Nanobody design against a haloarchaeal TrmB domain

The target is a Halobacteria protein containing the N-terminal domain of the transcription regulator TrmB, and the binder is a nanobody.

Target sequence: MNDVNRDKKGQFESEHGATVETVFEAMEPMEPYTTGEIADMVDAPRRTVYNYLEELAGQGRVRKKKPEPRRAIWIRTI

Starting nanobody: QVQLQESGGGLVQAGGSLRLSCAVSGSSEVIHAMGWYRQAPGKQREFVASITDVGRIDYRDSVKGRFTISRDNAKNTVYLQMNSLKPEDTAVYYCNALFDDPEDGEFVGLYWGQGTQVTVSS

Folding the sequences together gives this model.
Amino acid sequence: MNDVNRDKKGQFESEHGATVETVFEAMEPMEPYTTGEIADMVDAPRRTVYNYLEELAGQGRVRKKKPEPRRAIWIRTI
Amino acid sequence: QVQLQESGGGLVQAGGSLRLSCAVSGSSEVIHAMGWYRQAPGKQREFVASITDVGRIDYRDSVKGRFTISRDNAKNTVYLQMNSLKPEDTAVYYCNALFDDPEDGEFVGLYWGQGTQVTVSS
């Protein structure tokens, strides 16, 4: 089983060690970021970071704005 | 037009206290969160504290225990009580406010004040 397929709990383990909490801790509160900026900050794939950000938004810890269909801006609020 | 107005800055001796206020006007939209950033000369702006409409609070580690953020939702005003001030707290302090879209849970905008100077002398 490779690293991408080891998490059966609905989480992907990044080859770079990034997690939902790593993404959260990389963000300054009340500061806007794109998905790509965060991905660069944590050195992780954009799609992995997007999925973690969606989880954080579902937890109420970040807020999202989609000015265009493939672009999201995220703000950590707690 | 949304406007944020900071007040309460000034000159204070180390160990002293100041209370900053930031009043938001010009919108009937819901303010999800309000916060404070600061910027010292030649440095990047840095987070200080934030508070959400449900009272969840975050602080920069270096101000925990000395600074207290609060908000008065009826006045659309956020406060920063700054105690035990140190020379390294010297900066221009900016407030910001994050407005929600009431229909879809996305944010509409993040707005900044013009800043208030805080100077802590030793």

The target's site combines strand residues R63, K64, K65, I73 and I75 with loops at E28–P32, K66–P67 and R76–I78, mixing positive charges with hydrophobic side chains. Residues are numbered sequentially along each chain, without antibody numbering conventions. All structures and binding effects here come from computation, not the bench. Each mutant is built on the running best, initially the starting nanobody, and its changes carry forward only if it takes that place.

1. Predicted binding for M34→A is weaker than for the running best. This CDR1 methionine only grazes target M30, yet the alanine mutant has no reliable docked position. So little contact hardly explains that; the side chain may instead support the nanobody's own structure.

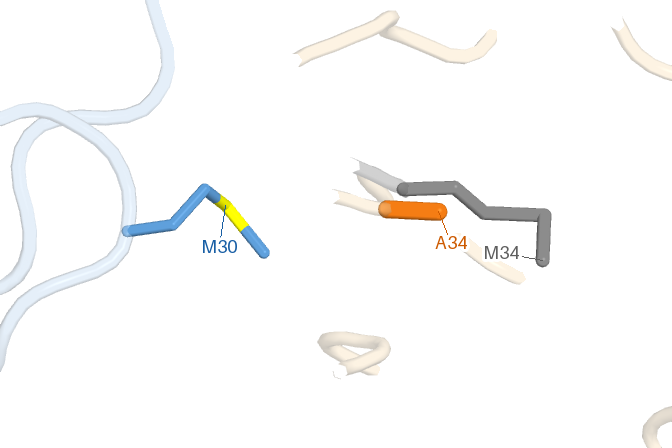
M34→A near target M30, with the old side chain gray, the new one orange and target residues blue. The close-ups each come from a single predicted structure, whose polar contacts are dashed; some don't hold up in repeat predictions, and the text doesn't count them.

2. The F107→Y/L110→R mutant will presumably bind far more weakly than the running best. In CDR3, F107 lies against target R63–K65, I73 and I75, while L110 covers target M30, P32 and I75. The mutant cannot be placed confidently. A charge on that hydrophobic patch is plausibly costly, but the tyrosine may contribute too.

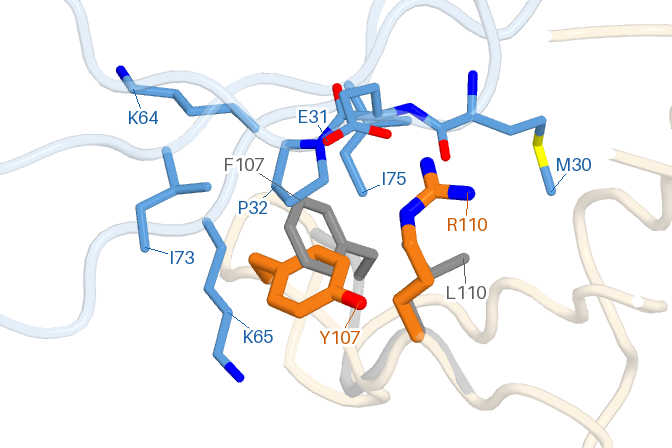
F107→Y/L110→R laid onto the earlier pose, with target M30, P32, K64, K65, I73 and I75.

3. Against the target, A33→D is predicted to perform far worse. The CDR1 alanine rests on target M30, and no dependable pose emerges with aspartate. A larger, charged group probably sits poorly beside methionine.

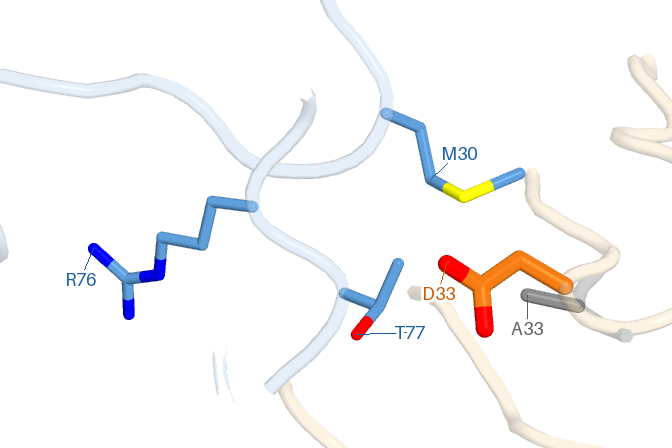
A33→D laid onto the earlier pose, near target M30, R76 and T77.

4. H32→L/E106→S lowers modelled binding. Binder H32 hydrogen-bonds to target R63 and touches T77; binder E106 contacts target K64 and bonds to the K66 backbone. Leucine's side chain cannot hydrogen-bond and serine has less reach, so either could be responsible. The mutant's pose is uncertain.

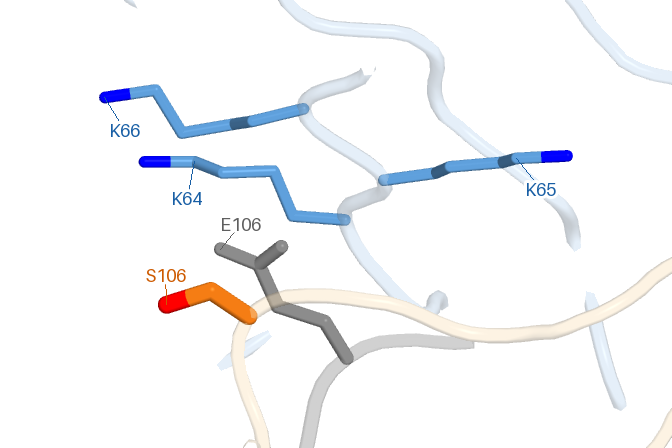
E106→S beside target K64, K65 and K66.

5. For D58→E/V108→I, the prediction is improved binding, making this the running best. In CDR2, position 58 gives up its salt bridge to target R76 and only brushes R76 and I78. Position 108 keeps its backbone hydrogen bond to target K65. These contacts do not explain the gain, and neither change can be credited alone.

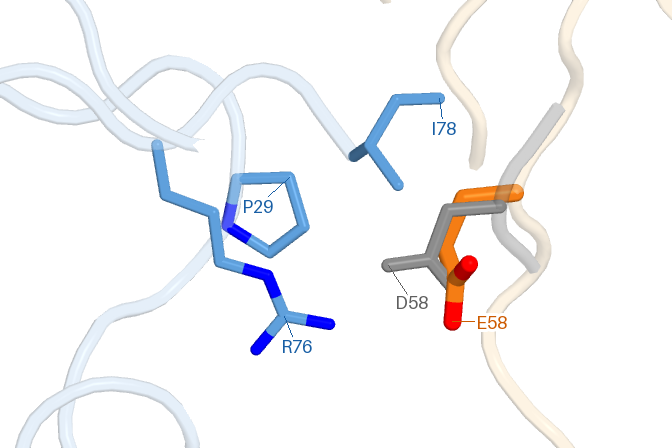
D58→E near target P29, R76 and I78.

6. S50→L is expected to make the nanobody bind worse. The CDR2 serine scarcely meets target P29 and M30, whereas leucine presses against M30, T77 and I78. Meanwhile binder H32 leaves target T77, and binder L110 leaves target P32. The extra bulk may shift its neighbours: new contacts need not mean a better fit.

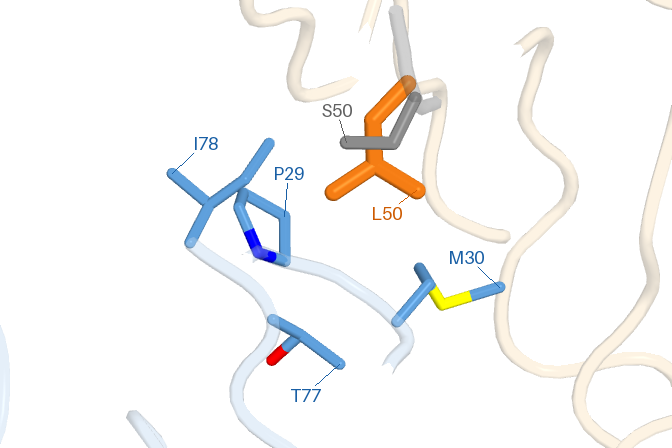
S50→L among target P29, M30, T77 and I78.

7. Computed binding for L110→I is far below that of the running best. Leucine covers target M30, P32 and I75, but its isomer yields no trustworthy pose. Isoleucine is similarly hydrophobic and branches nearer the backbone, so shape probably matters here.

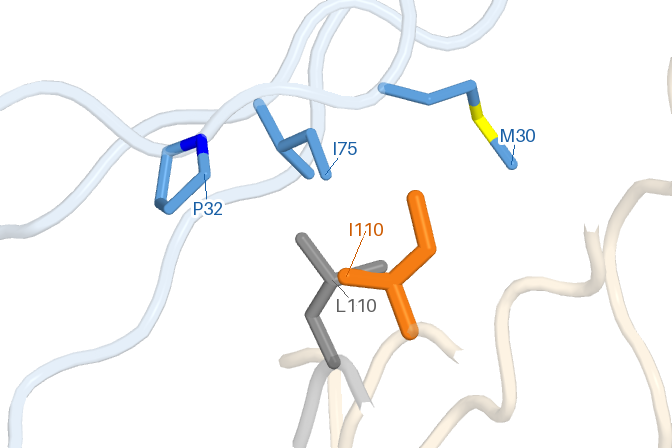
L110→I beside target M30, P32 and I75.

8. The F107→S/L110→F mutant should bind far more strongly, according to the prediction, and becomes the running best. Serine gives up F107's extensive contacts, while F110 covers the same target patch as leucine. Binder F99 gains a backbone hydrogen bond to target K65, and binder I108 settles against target K65 and P67. Binder L98 leaves target M30, and binder E106 leaves target K64 and K65. CDR3 seems to rearrange, though the two changes' roles cannot be separated.

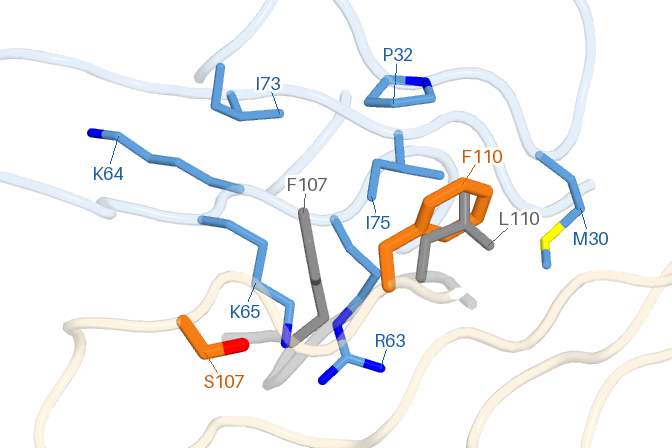
F107→S/L110→F with target M30, P32, R63–K65, I73 and I75.

9. E106→W/I108→W performs far worse in the model. W106 meets target P67 and I73, where glutamate only skimmed P67. W108 retains isoleucine's contacts with target K65 and I73 but exchanges P67 for P32. Two large rings may crowd the loop, and a negative charge is also lost near the target's lysines.

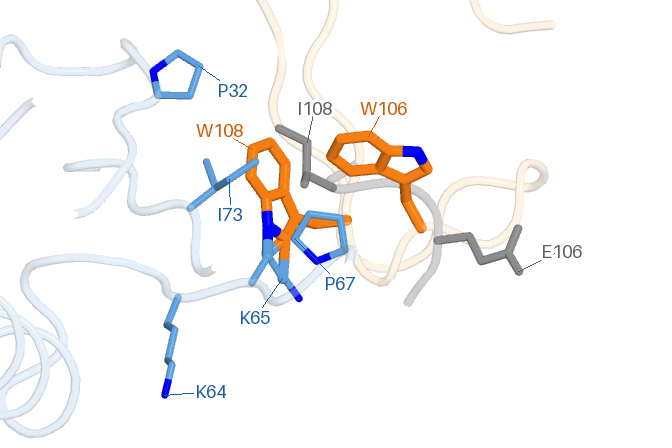
E106→W/I108→W near target P32, K64, K65, P67 and I73.

10. With T52→D, predicted binding goes up, giving a new running best. This CDR2 position stays peripheral, glancing off target I78 instead of T77. Binder A33 now contacts target T77 as binder H32 leaves it, binder S50 hydrogen-bonds to the T77 backbone, and binder I108 reaches target P32. The benefit appears indirect, perhaps from a small adjustment in how the nanobody sits.

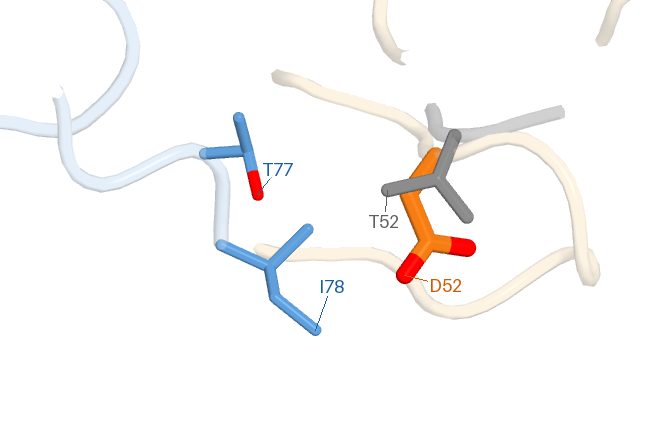
T52→D beside target T77 and I78.

11. For D100→Y/I108→V, the forecast is greatly weakened binding. Tyrosine forfeits the aspartate's salt bridge to target R63 and finds no lasting partner. Valine lies against target R63 and K65 and pairs backbones with K64, but misses P32, P67 and I73. Binder F99 also loses its bond to target K65. Either change could unsettle CDR3.

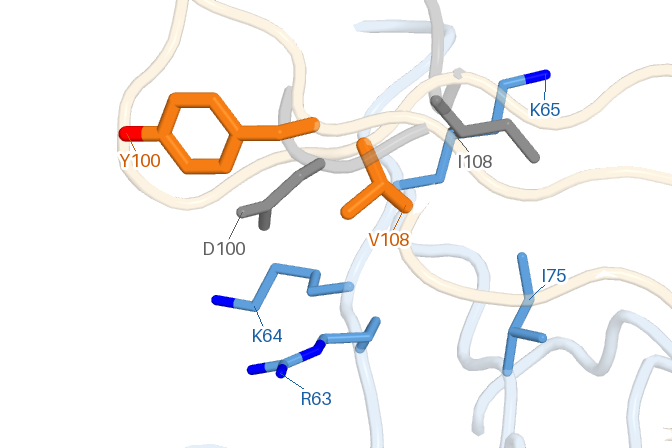
D100→Y/I108→V near target R63–K65 and I75, with the old binder laid onto the new pose.

12. S50→D/L98→I is predicted to make binding far worse. Binder S50 bonds to the target T77 backbone, and binder L98 rests on target R63 and I75; the mutant has no convincing pose. Burying a charge at 50 or altering the branching at 98 could each be responsible.

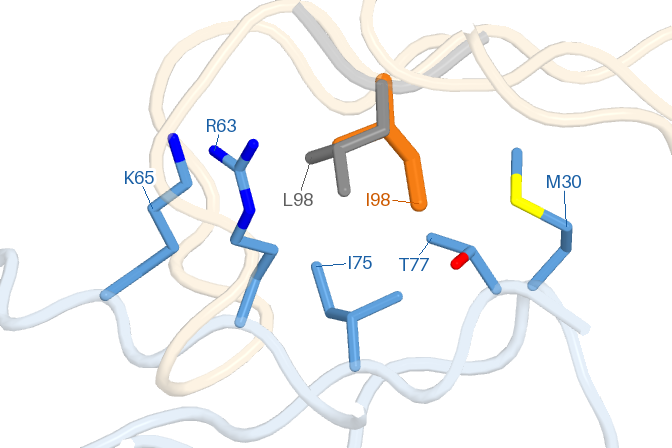
L98→I laid onto the earlier pose, with target M30, R63, K65, I75 and T77.

13. Modelled binding for P102→Q is about level with the running best, which stays. The CDR3 proline lightly touches target K65, and glutamine lightly touches K65 and K66. Neither side chain seems to contribute much.

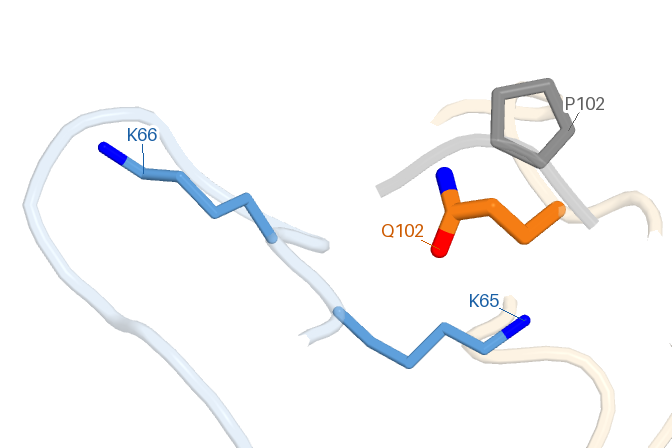
P102→Q near target K65 and K66, with the old binder laid onto the new pose.

14. The D100→W mutant is expected to bind far more weakly. Tryptophan lies against target R63 but cannot replace the salt bridge. Binder F99 loses its bond to target K65, and binder I108 loses target P32 and I73. Together with mutant 11, this suggests that the small acidic residue helps hold CDR3 in place.

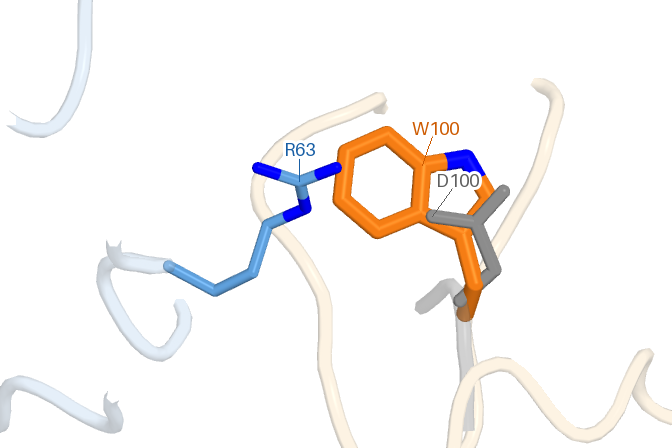
D100→W beside target R63.

15. M34→V/I108→Q fares far worse in the prediction. Position 34 remains on the fringe of target M30. Glutamine keeps only target P67, losing P32, I73 and both the packing and the backbone bond at K65. Polarity at 108 is the likelier cause, though shrinking 34 was also unfavorable in mutant 1.

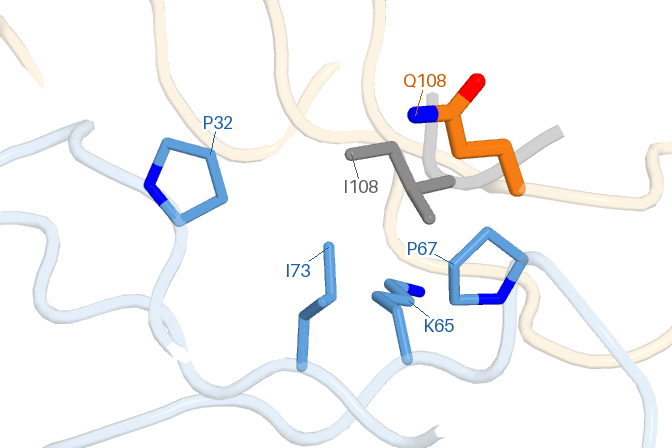
I108→Q near target P32, K65, P67 and I73.

16. M34→Y leaves predicted binding roughly flat, and the running best stands. Tyrosine, like methionine, makes only marginal contact with target M30. Given the alanine and valine mutants, this position may need bulk more than any particular chemistry.

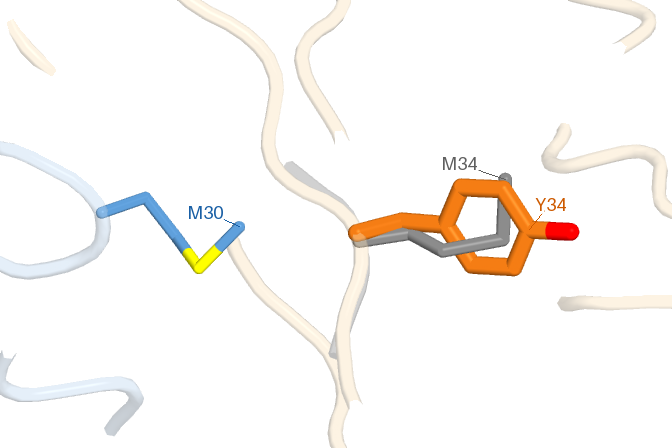
M34→Y near target M30.

17. For D104→A/F110→M, computed binding is weakened. Position 104 stays at the edge of target K66, methionine covers target M30, P32 and I75 as phenylalanine did, and binder E58 even gains a salt bridge to target R76. The contacts leave the decline unexplained; a more flexible side chain at 110 or the lost charge at 104 might matter.

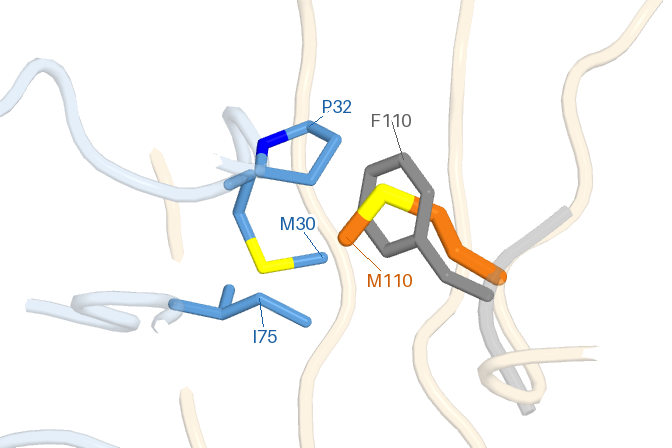
F110→M against target M30, P32 and I75.

18. S107→L/I108→V is expected to make the nanobody bind far worse. Neither serine nor leucine at 107 engages the target consistently. Valine keeps only its packing against target K65, and the backbone bonds from binder 99 and 108 to that lysine disappear. Isoleucine's extra carbon may matter, but leucine could also reshape the loop.

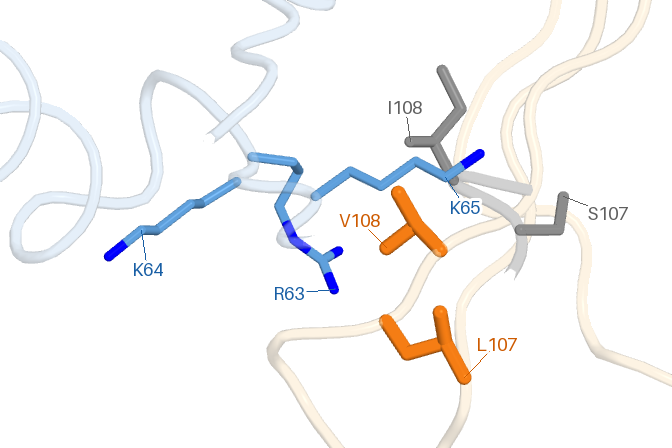
S107→L/I108→V near target R63–K65, with the old binder laid onto the new pose.

19. Predicted binding for I57→L/L98→I is far lower than for the running best. Position 57 still skims target I78, and 98 still meets target R63 and I75. However, binder F99 loses its bond to target K65, and binder I108 loses target P32 and I73. Since mutant 12 shares L98→I, branching at 98 is a suspect, although that change is never tested alone.

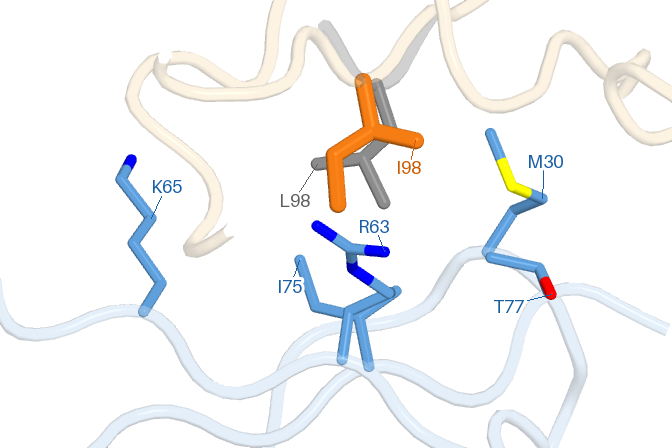
L98→I among target M30, R63, K65, I75 and T77.

The best design overall is mutant 10, carrying T52→D/D58→E/F107→S/V108→I/L110→F. It is predicted to bind far better than the start, with a confidently modelled interface.

Final nanobody: QVQLQESGGGLVQAGGSLRLSCAVSGSSEVIHAMGWYRQAPGKQREFVASIDDVGRIEYRDSVKGRFTISRDNAKNTVYLQMNSLKPEDTAVYYCNALFDDPEDGESIGFYWGQGTQVTVSS

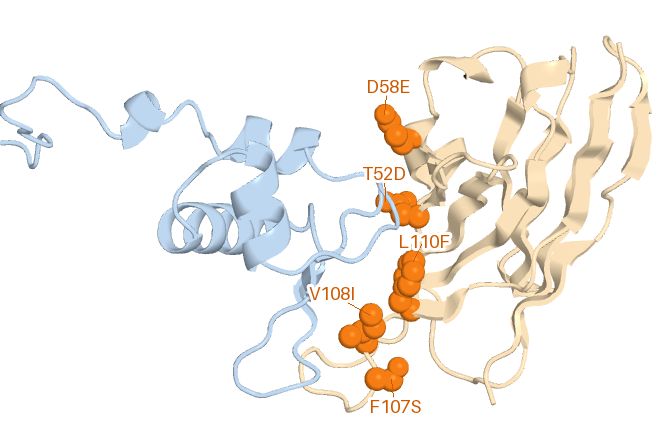
The final complex, with the target pale blue, the binder pale orange and side chains differing from the start as orange spheres.

The predictions favor well-fitted hydrophobic side chains over the target's M30, P32, P67, I73 and I75: phenylalanine at binder 110, paired with serine at 107, plus isoleucine at 108 and leucine at 98. The target's basic strand is best met by aspartate at binder 100, bridging to R63, and by backbone hydrogen bonds from binder 99, 101 and 108 to K65. In the final model, binder H32 also bonds to target R63 and binder E103 bridges to target K64, while binder Y37, F47 and N96 hold the target's P29–M30 loop and binder R45 pairs with target E31.

Near target M30 and T77, the models prefer small, uncharged residues at binder 33 and 50, with aspartate at the peripheral 52. Binder 102 accepts glutamine, and 34 accepts tyrosine. The predictions argue against charge at 33, leucine at 50, aromatics at 100, isoleucine at 110 and alanine at 34. Replacing binder L98 or I108 also looks risky, though that evidence comes only from paired changes.